Mutating a nanobody against a SiaC family protein

Our target is a SiaC family regulatory phosphoprotein domain-containing protein from Bacteroidota.

The target sequence: MEPLRIKSAIDTPEVSFDPGTLRFCISGISHPENAKEFYTKLLVWLDEFFEKNQDKQAEPITLDLNFRYINSTSYKYLREVLRKLTVFHKKGFNIQIVWQYQVEDEDLLEEGQILLSLPDIKLNHQFISYE

The starting nanobody, numbered sequentially along its chain: QVQLVESGGGLVQAGGSLKVSCAASGRTISKLNMAWFRQAPGKEREFVSGISRDDRKAYADSVKGRFTISRDNTKNTVSLQMDSLKPEDTAVYYCAAGDGDDYPWYLIREYQYWGQGTQVTVSS

In silico complex, binder last:
Amino acid sequence: MEPLRIKSAIDTPEVSFDPGTLRFCISGISHPENAKEFYTKLLVWLDEFFEKNQDKQAEPITLDLNFRYINSTSYKYLREVLRKLTVFHKKGFNIQIVWQYQVEDEDLLEEGQILLSLPDIKLNHQFISYE
Amino acid sequence: QVQLVESGGGLVQAGGSLKVSCAASGRTISKLNMAWFRQAPGKEREFVSGISRDDRKAYADSVKGRFTISRDNTKNTVSLQMDSLKPEDTAVYYCAAGDGDDYPWYLIREYQYWGQGTQVTVSS
């Protein structure tokens, strides 16, 4: 299965989902012109990944979220990504979320705290501030 | 090769302070990304704090404001000052070093060199 690689642009984040290392990363600025089209690529890739990797590995699958900015439409689709991961976590996949944020960006921290506390999101997670 | 040796662990009461240190040999830490991880019994090893070769610092939110990472290039050491300790901080603390790029801080496989760990126990 090939990795998902999307280079960052002015209004879209960098995406690197590597099935060999189990590190899935989204970083940068997200206010895409068509958020549905952009994030559907991620959702489709994840469906294929979990279909092809039914063997539940002991090593965690990590989703690393390092946004500088995320708009409300992107946030909606990010929630759908996390809901999908929650389904697979309940099936026994070892999934961890890392939410990274710049230490002075209290709003981004709060957005991550709210999102990962939603009742339909049941995932292990860690918040990491950086300077 | 880099060799890392932790020291300074021990038993401390909740609310107390402790400083753990990591002495490196083989290479200068000015060329390395350094991090502290911890592992409590029955839990996975988790990121605590890191300092890049460019002196950028990162902290897990559970320790932000309480823990301070620093390095001393003269002594080739990295230290973690731990204040306002809580029973949930009880763990084996590991020093780690890597020569790759920054980010992700938390990813264990980005760190090629590891110490043996030092036990920190916080009693209630």
């Amino acid at each position: 299965m090939e990795p998902l690689r999307i280079k960052s642009a002015i209004d879209t984040p960098e995406v690197s989902f590597d099935p060999g290392t189990l590190r899935f990363c989204i970083s940068g600025i997200s206010h895409p012109e068509n958020a549905k089209e952009f994030y559907t690529k991620l959702l489709v890739w994840l469906d294929e990944f979990f279909e092809k990797n039914q063997d539940k590995q002991a090593e965690p699958i990590t989703l690393d979220l390092n946004f500088r900015y995320i708009n409300s439409t992107s946030y909606k689709y990010l929630r759908e990504v996390l809901r999908k991961l929650t389904v697979f976590h309940k099936k026994g996949f070892n999934i961890q979320i890392v939410w990274q944020y710049q230490v002075e960006d209290e709003d981004l921290l709060e957005e991550g705290q709210i999102l990962l506390s939603l009742p339909d999101i049941k995932l292990n997670h860690q918040f990491i501030s950086y300077e | 090769q880099v060799q890392l040796v932790e020291s300074g662990g021990g038993l401390v009461q909740a609310g107390g302070s402790l400083k753990v240190s990591c002495a490196a040999s083989g290479r200068t830490i000015s060329k390395l990304n350094m991090a502290w991880f911890r592992q409590a019994p029955g839990k996975e090893r988790e990121f605590v704090s890191g300092i890049s070769r460019d002196d950028r610092k990162a902290y897990a939110d559970s320790v932000k404001g309480r823990f301070t990472i620093s390095r001393d290039n003269t002594k080739n050491t990295v230290s973690l000052q731990m204040d306002s300790l809580k029973p949930e901080d009880t763990a084996v603390y590991y020093c780690a070093a890597g020569d790759g790029d920054d980010y992700p801080w938390y990813l264990i496989r980005e760190y090629q060199y590891w110490g043996q760990g030092t036990q920190v126990t916080v009693s209630s």

All structures and binding effects here are computed estimates, which only experiments could confirm.

We begin with R56K+Y106V, and the predicted effect is positive. In the binder's CDR2 loop, Lys56 only grazes target Glu131, as arginine did. In CDR3, Tyr106 lay against target Thr62, Asp64, Val98 and Ile128, hydrogen bonding to Asp64. The smaller valine keeps Ile128 and picks up target Gln100, while binder Tyr103 gains a hydrogen bond to target Asn66. Perhaps less bulk lets the loop settle better, though neither mutation is tested alone. This mutant becomes the baseline, the design we build on.

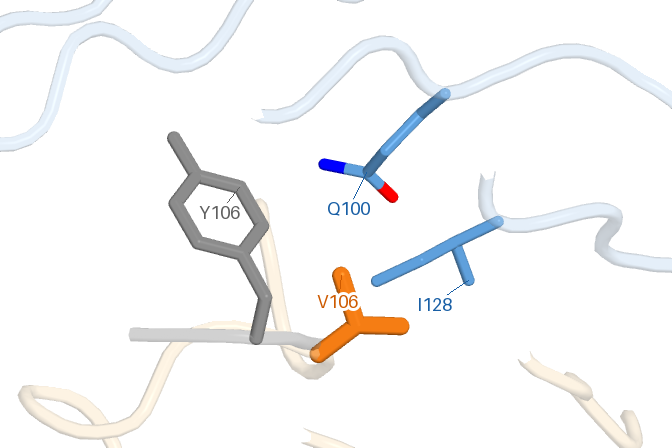
Y106V beside target Gln100 and Ile128, with the old binder laid onto the new pose, the old side chain gray, the new orange and target residues blue. These views use one predicted model apiece and draw its polar contacts as dashes; only those that persist from model to model count as bonds in the text.

Next, K57T+P104V is computed to be strongly unfavorable. Binder Thr57 keeps the backbone pairing with target Glu131, trading lysine's packing for a hydrogen bond. Binder Val104 reaches target Tyr130, whereas proline skimmed target Cys25, Asp64 and Gln100. Hydrogen bonds to target Tyr101 and Asn66 disappear, suggesting a wider shift in fit. We keep neither mutation.

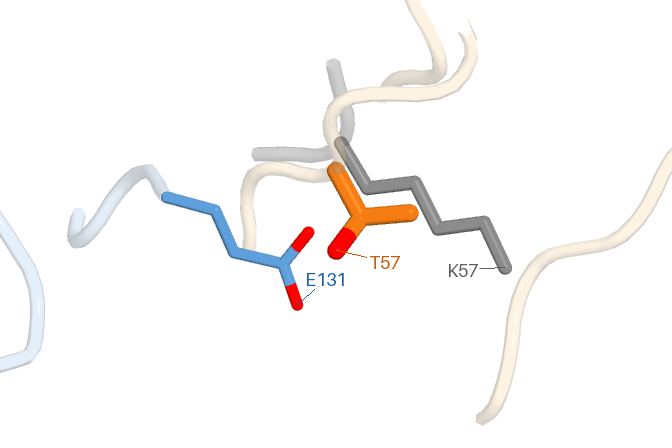
K57T beside target Glu131.

K57S+Y103H+L107Y+I108L is predicted to diminish binding. Binder Ser57 still pairs with target Glu131, but His103 loses the bond to target Asn66. Binder Leu107 rested on target Asp64 and Val98; tyrosine there meets Arg23 and Thr62 and hydrogen bonds to Asp64. Binder position 108 makes no lasting contact either way. Even a new salt bridge from binder Arg109 to target Glu59 does not rescue the combination, and the baseline stands.

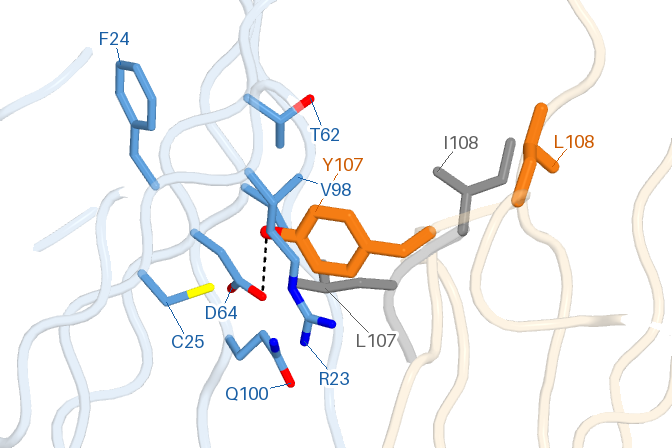
L107Y+I108L among target residues including Arg23, Thr62, Asp64 and Val98.

For D54N+K57T+Y59S+R109G, the predicted effect is positive. Binder position 54 remains out of steady contact. Thr57 and Ser59 preserve the binder's backbone pairing with target Glu131 and Ser129, a kind of bonding that needs no particular side chain. Binder Arg109 lay against target Arg23, and glycine instead offers it a backbone hydrogen bond, possibly relieving repulsion between positive charges. Binder Lys64 also gains a salt bridge to target Glu106, and binder Asp61 meets target Leu109. All four mutations enter the baseline.

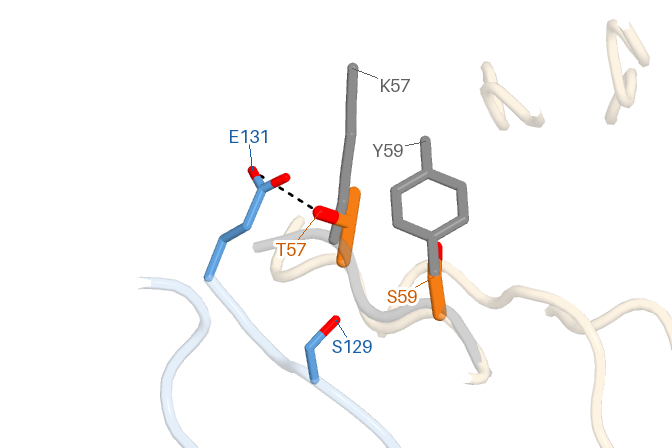
K57T+Y59S beside target Ser129 and Glu131.

T57S+Y103W is computed to be unfavorable. Binder Ser57 retains only the backbone pairing with target Glu131. In this baseline, Tyr103 touches target Cys25 and Asn66 and hydrogen bonds to Asp64; the larger tryptophan sits on target Cys25 and Ser27 without that bond. The salt bridge to target Glu106 also goes. We cannot tell which loss matters, and the baseline stays.

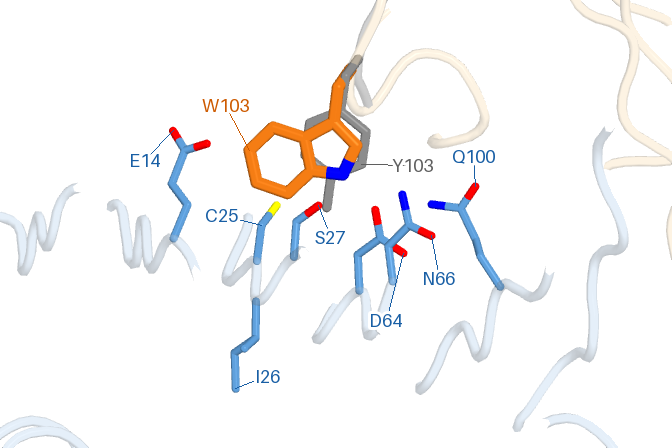
Y103W near target Cys25, Ser27, Asp64 and Asn66.

Now take Y103F+L107F, which is predicted to diminish binding sharply. Lacking the hydroxyl, binder Phe103 finds no stable partner. Binder Phe107 keeps target Arg23, Thr62 and Asp64 but exchanges Val98 for Cys25, and binder Gly109 loses its bond to target Arg23. A rigid ring may fit this patch less well than branched leucine, consistent with the earlier tyrosine. We discard the pair.

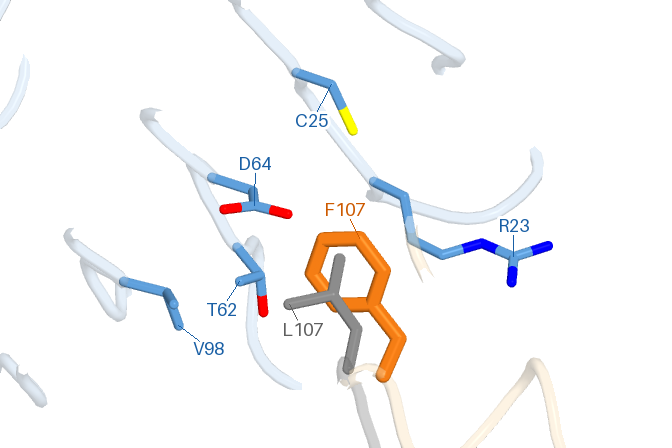
L107F among target Arg23, Cys25, Thr62, Asp64 and Val98.

With S59Y+V106A, the predicted effect is negative. Binder Tyr59 keeps its backbone pairing with target Ser129 but drops a further hydrogen bond to it. Binder Ala106 touches target Val98 in place of valine's Gln100 and Ile128. Alanine may be too short to cover the hydrophobic isoleucine, although the pair does not isolate that. The baseline holds.

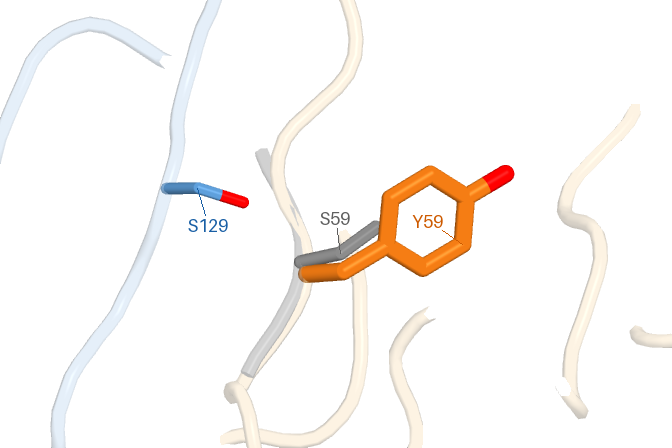
S59Y beside target Ser129.

S59K+P104N+L107I is computed to be roughly neutral. Binder Lys59 preserves the bonds to target Ser129. Binder Asn104 stays on target Cys25, and its amide can hydrogen bond where proline cannot, with new bonds appearing to target Ser27 and Asp64. Binder Ile107 keeps leucine's partners except target Val98, and the salt bridge to target Glu106 is lost. Gains and losses may cancel, and nothing is carried forward.

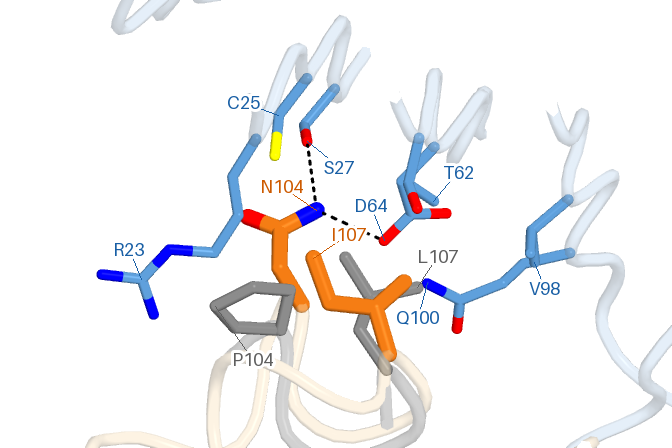
P104N+L107I near target Arg23, Cys25, Ser27, Thr62 and Asp64.

The predicted effect of A58Y+Y103S is strongly negative. Binder Tyr58 rests on target Tyr130, as alanine did, while the short Ser103 gives up target Cys25, Asp64 and Asn66. Binder Ala60 also leaves target Gln126. Position 58 lies between the binder's backbone-paired residues, so extra bulk might strain that stretch. We stay with the baseline.

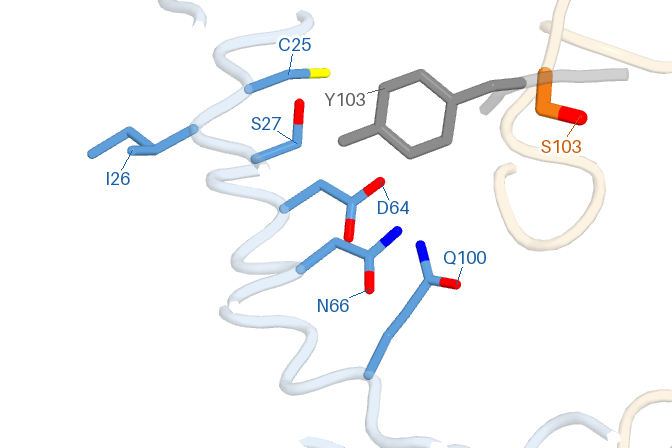
Y103S near target Cys25, Asp64 and Asn66.

A58L+Y103H+L107Y is computed to be highly unfavorable. The mutations alter the binder's contact with target Tyr130 and its CDR3 contacts around target Asp64. This mutant cannot be placed reliably on the target, so there are no new contacts to explain the result, and we set it aside.

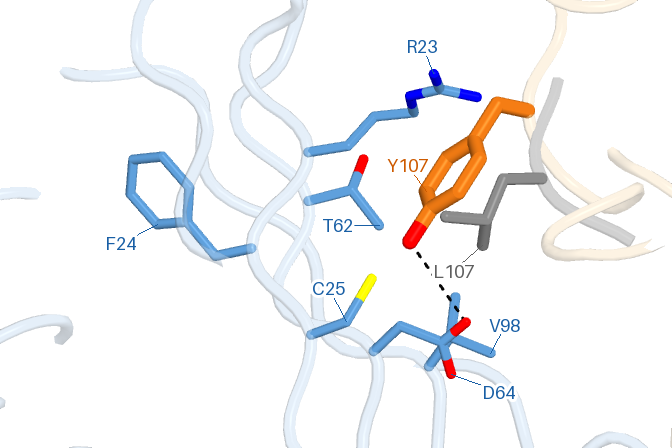
L107Y with target Arg23, Thr62, Asp64 and Val98.

T57W+A58V is predicted to diminish binding greatly. Both mutations enlarge binder side chains, one facing target Glu131 and the other Tyr130. The binding geometry is again uncertain, so crowding of the paired backbones is only a guess. The baseline is unchanged.

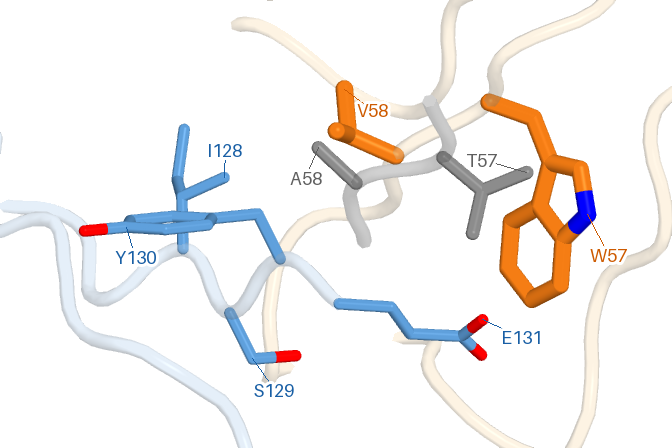
T57W+A58V alongside target Ile128, Ser129, Tyr130 and Glu131.

For T57Y+S59Y, the predicted effect is about neutral. Both tyrosines maintain backbone pairing with target Glu131 and Ser129, although threonine's extra hydrogen bond and the salt bridge to target Glu106 vanish. We keep the baseline, but learn that binder position 57 can accept a ring, which turns suspicion toward Val58 in the previous mutant.

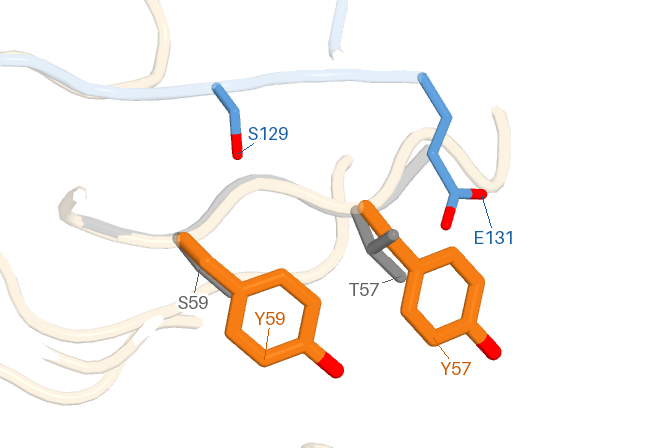
T57Y+S59Y beside target Ser129 and Glu131.

T57M+A58T+G109A is computed to be very unfavorable, and we drop it. The replaced residues contacted target Glu131, Tyr130 and Arg23, respectively, but no trustworthy arrangement emerges for their successors. Notice that every mutant replacing binder Ala58 has fared much worse, though always with other mutations present.

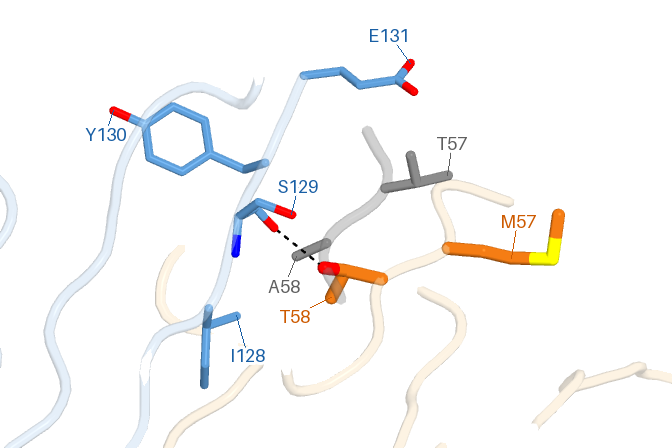
T57M+A58T alongside target Ile128, Ser129, Tyr130 and Glu131.

T57K+S59Y+Y103R is predicted to boost binding. Binder positions 57 and 59 regain their starting residues, and Lys57 again lies against target Glu131, a plausible match of charges. Binder Arg103 has no persistent contact, giving up target Cys25, Asp64 and Asn66, and the salt bridge to target Glu106 goes too. Those interactions therefore seem dispensable, so their loss alone is a poor explanation for earlier setbacks. The contacts do not clearly explain the gain, but this is our new baseline.

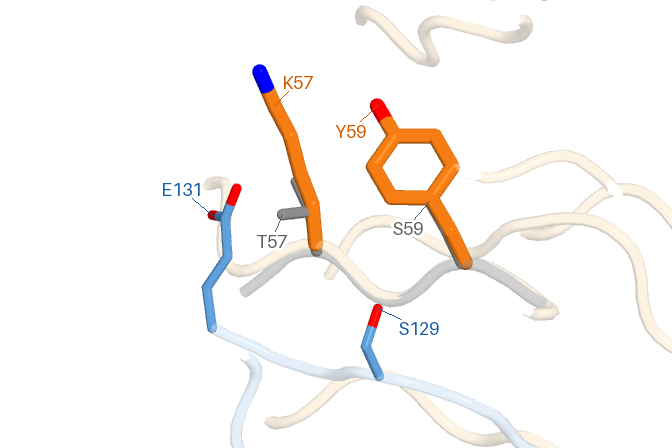
T57K+S59Y beside target Ser129 and Glu131.

P104V+W105K is computed to be favorable. Neither CDR3 position steadily touches the target before or after, although binder Lys56 now settles against target Glu131. The benefit may be indirect, perhaps through loop shape. P104V belonged to a much poorer mutant earlier, so its surroundings appear to matter. We carry both mutations forward.

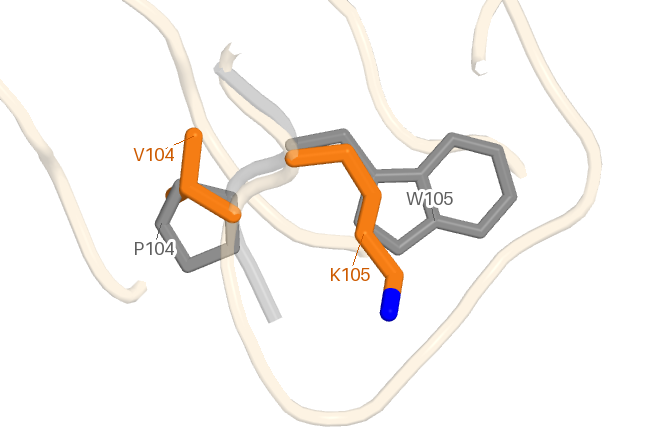
P104V+W105K, with no target residue near enough to draw.

That gives us the best design overall, D54N+R56K+Y103R+P104V+W105K+Y106V+R109G, predicted to be far better than the start and confidently placed on the target.

Its sequence: QVQLVESGGGLVQAGGSLKVSCAASGRTISKLNMAWFRQAPGKEREFVSGISRNDKKAYADSVKGRFTISRDNTKNTVSLQMDSLKPEDTAVYYCAAGDGDDRVKVLIGEYQYWGQGTQVTVSS

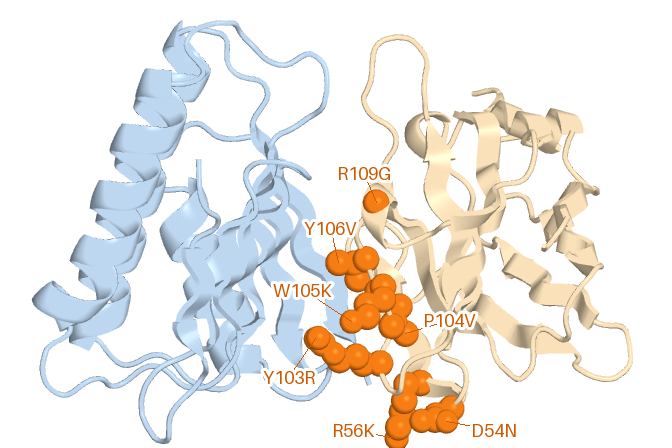
The whole final complex, with the target pale blue, the binder pale orange and side chains that differ from the start as orange spheres.

So what does this target want? The predictions favor backbone pairing from binder positions 57, 59 and 61 to target Glu131, Ser129 and Phe127. Binder positions 57 and 59 tolerate varied side chains, with lysine and tyrosine in the best design, while alanine appears preferred between them. The framework adds support through Phe47 on target Ile128, Glu44 bonding to target Asn94, and Asp61 and Lys64 bonding to target Tyr101.

In CDR3, the predictions favor medium aliphatic side chains, Val106 against target Gln100 and Ile128 and Leu107 against target Arg23 and Asp64, with Gly109 offering its backbone to that arginine. Bearing in mind that every mutation came with others, they argue against enlarging binder position 58, shrinking 106 to alanine or placing an aromatic ring at 107.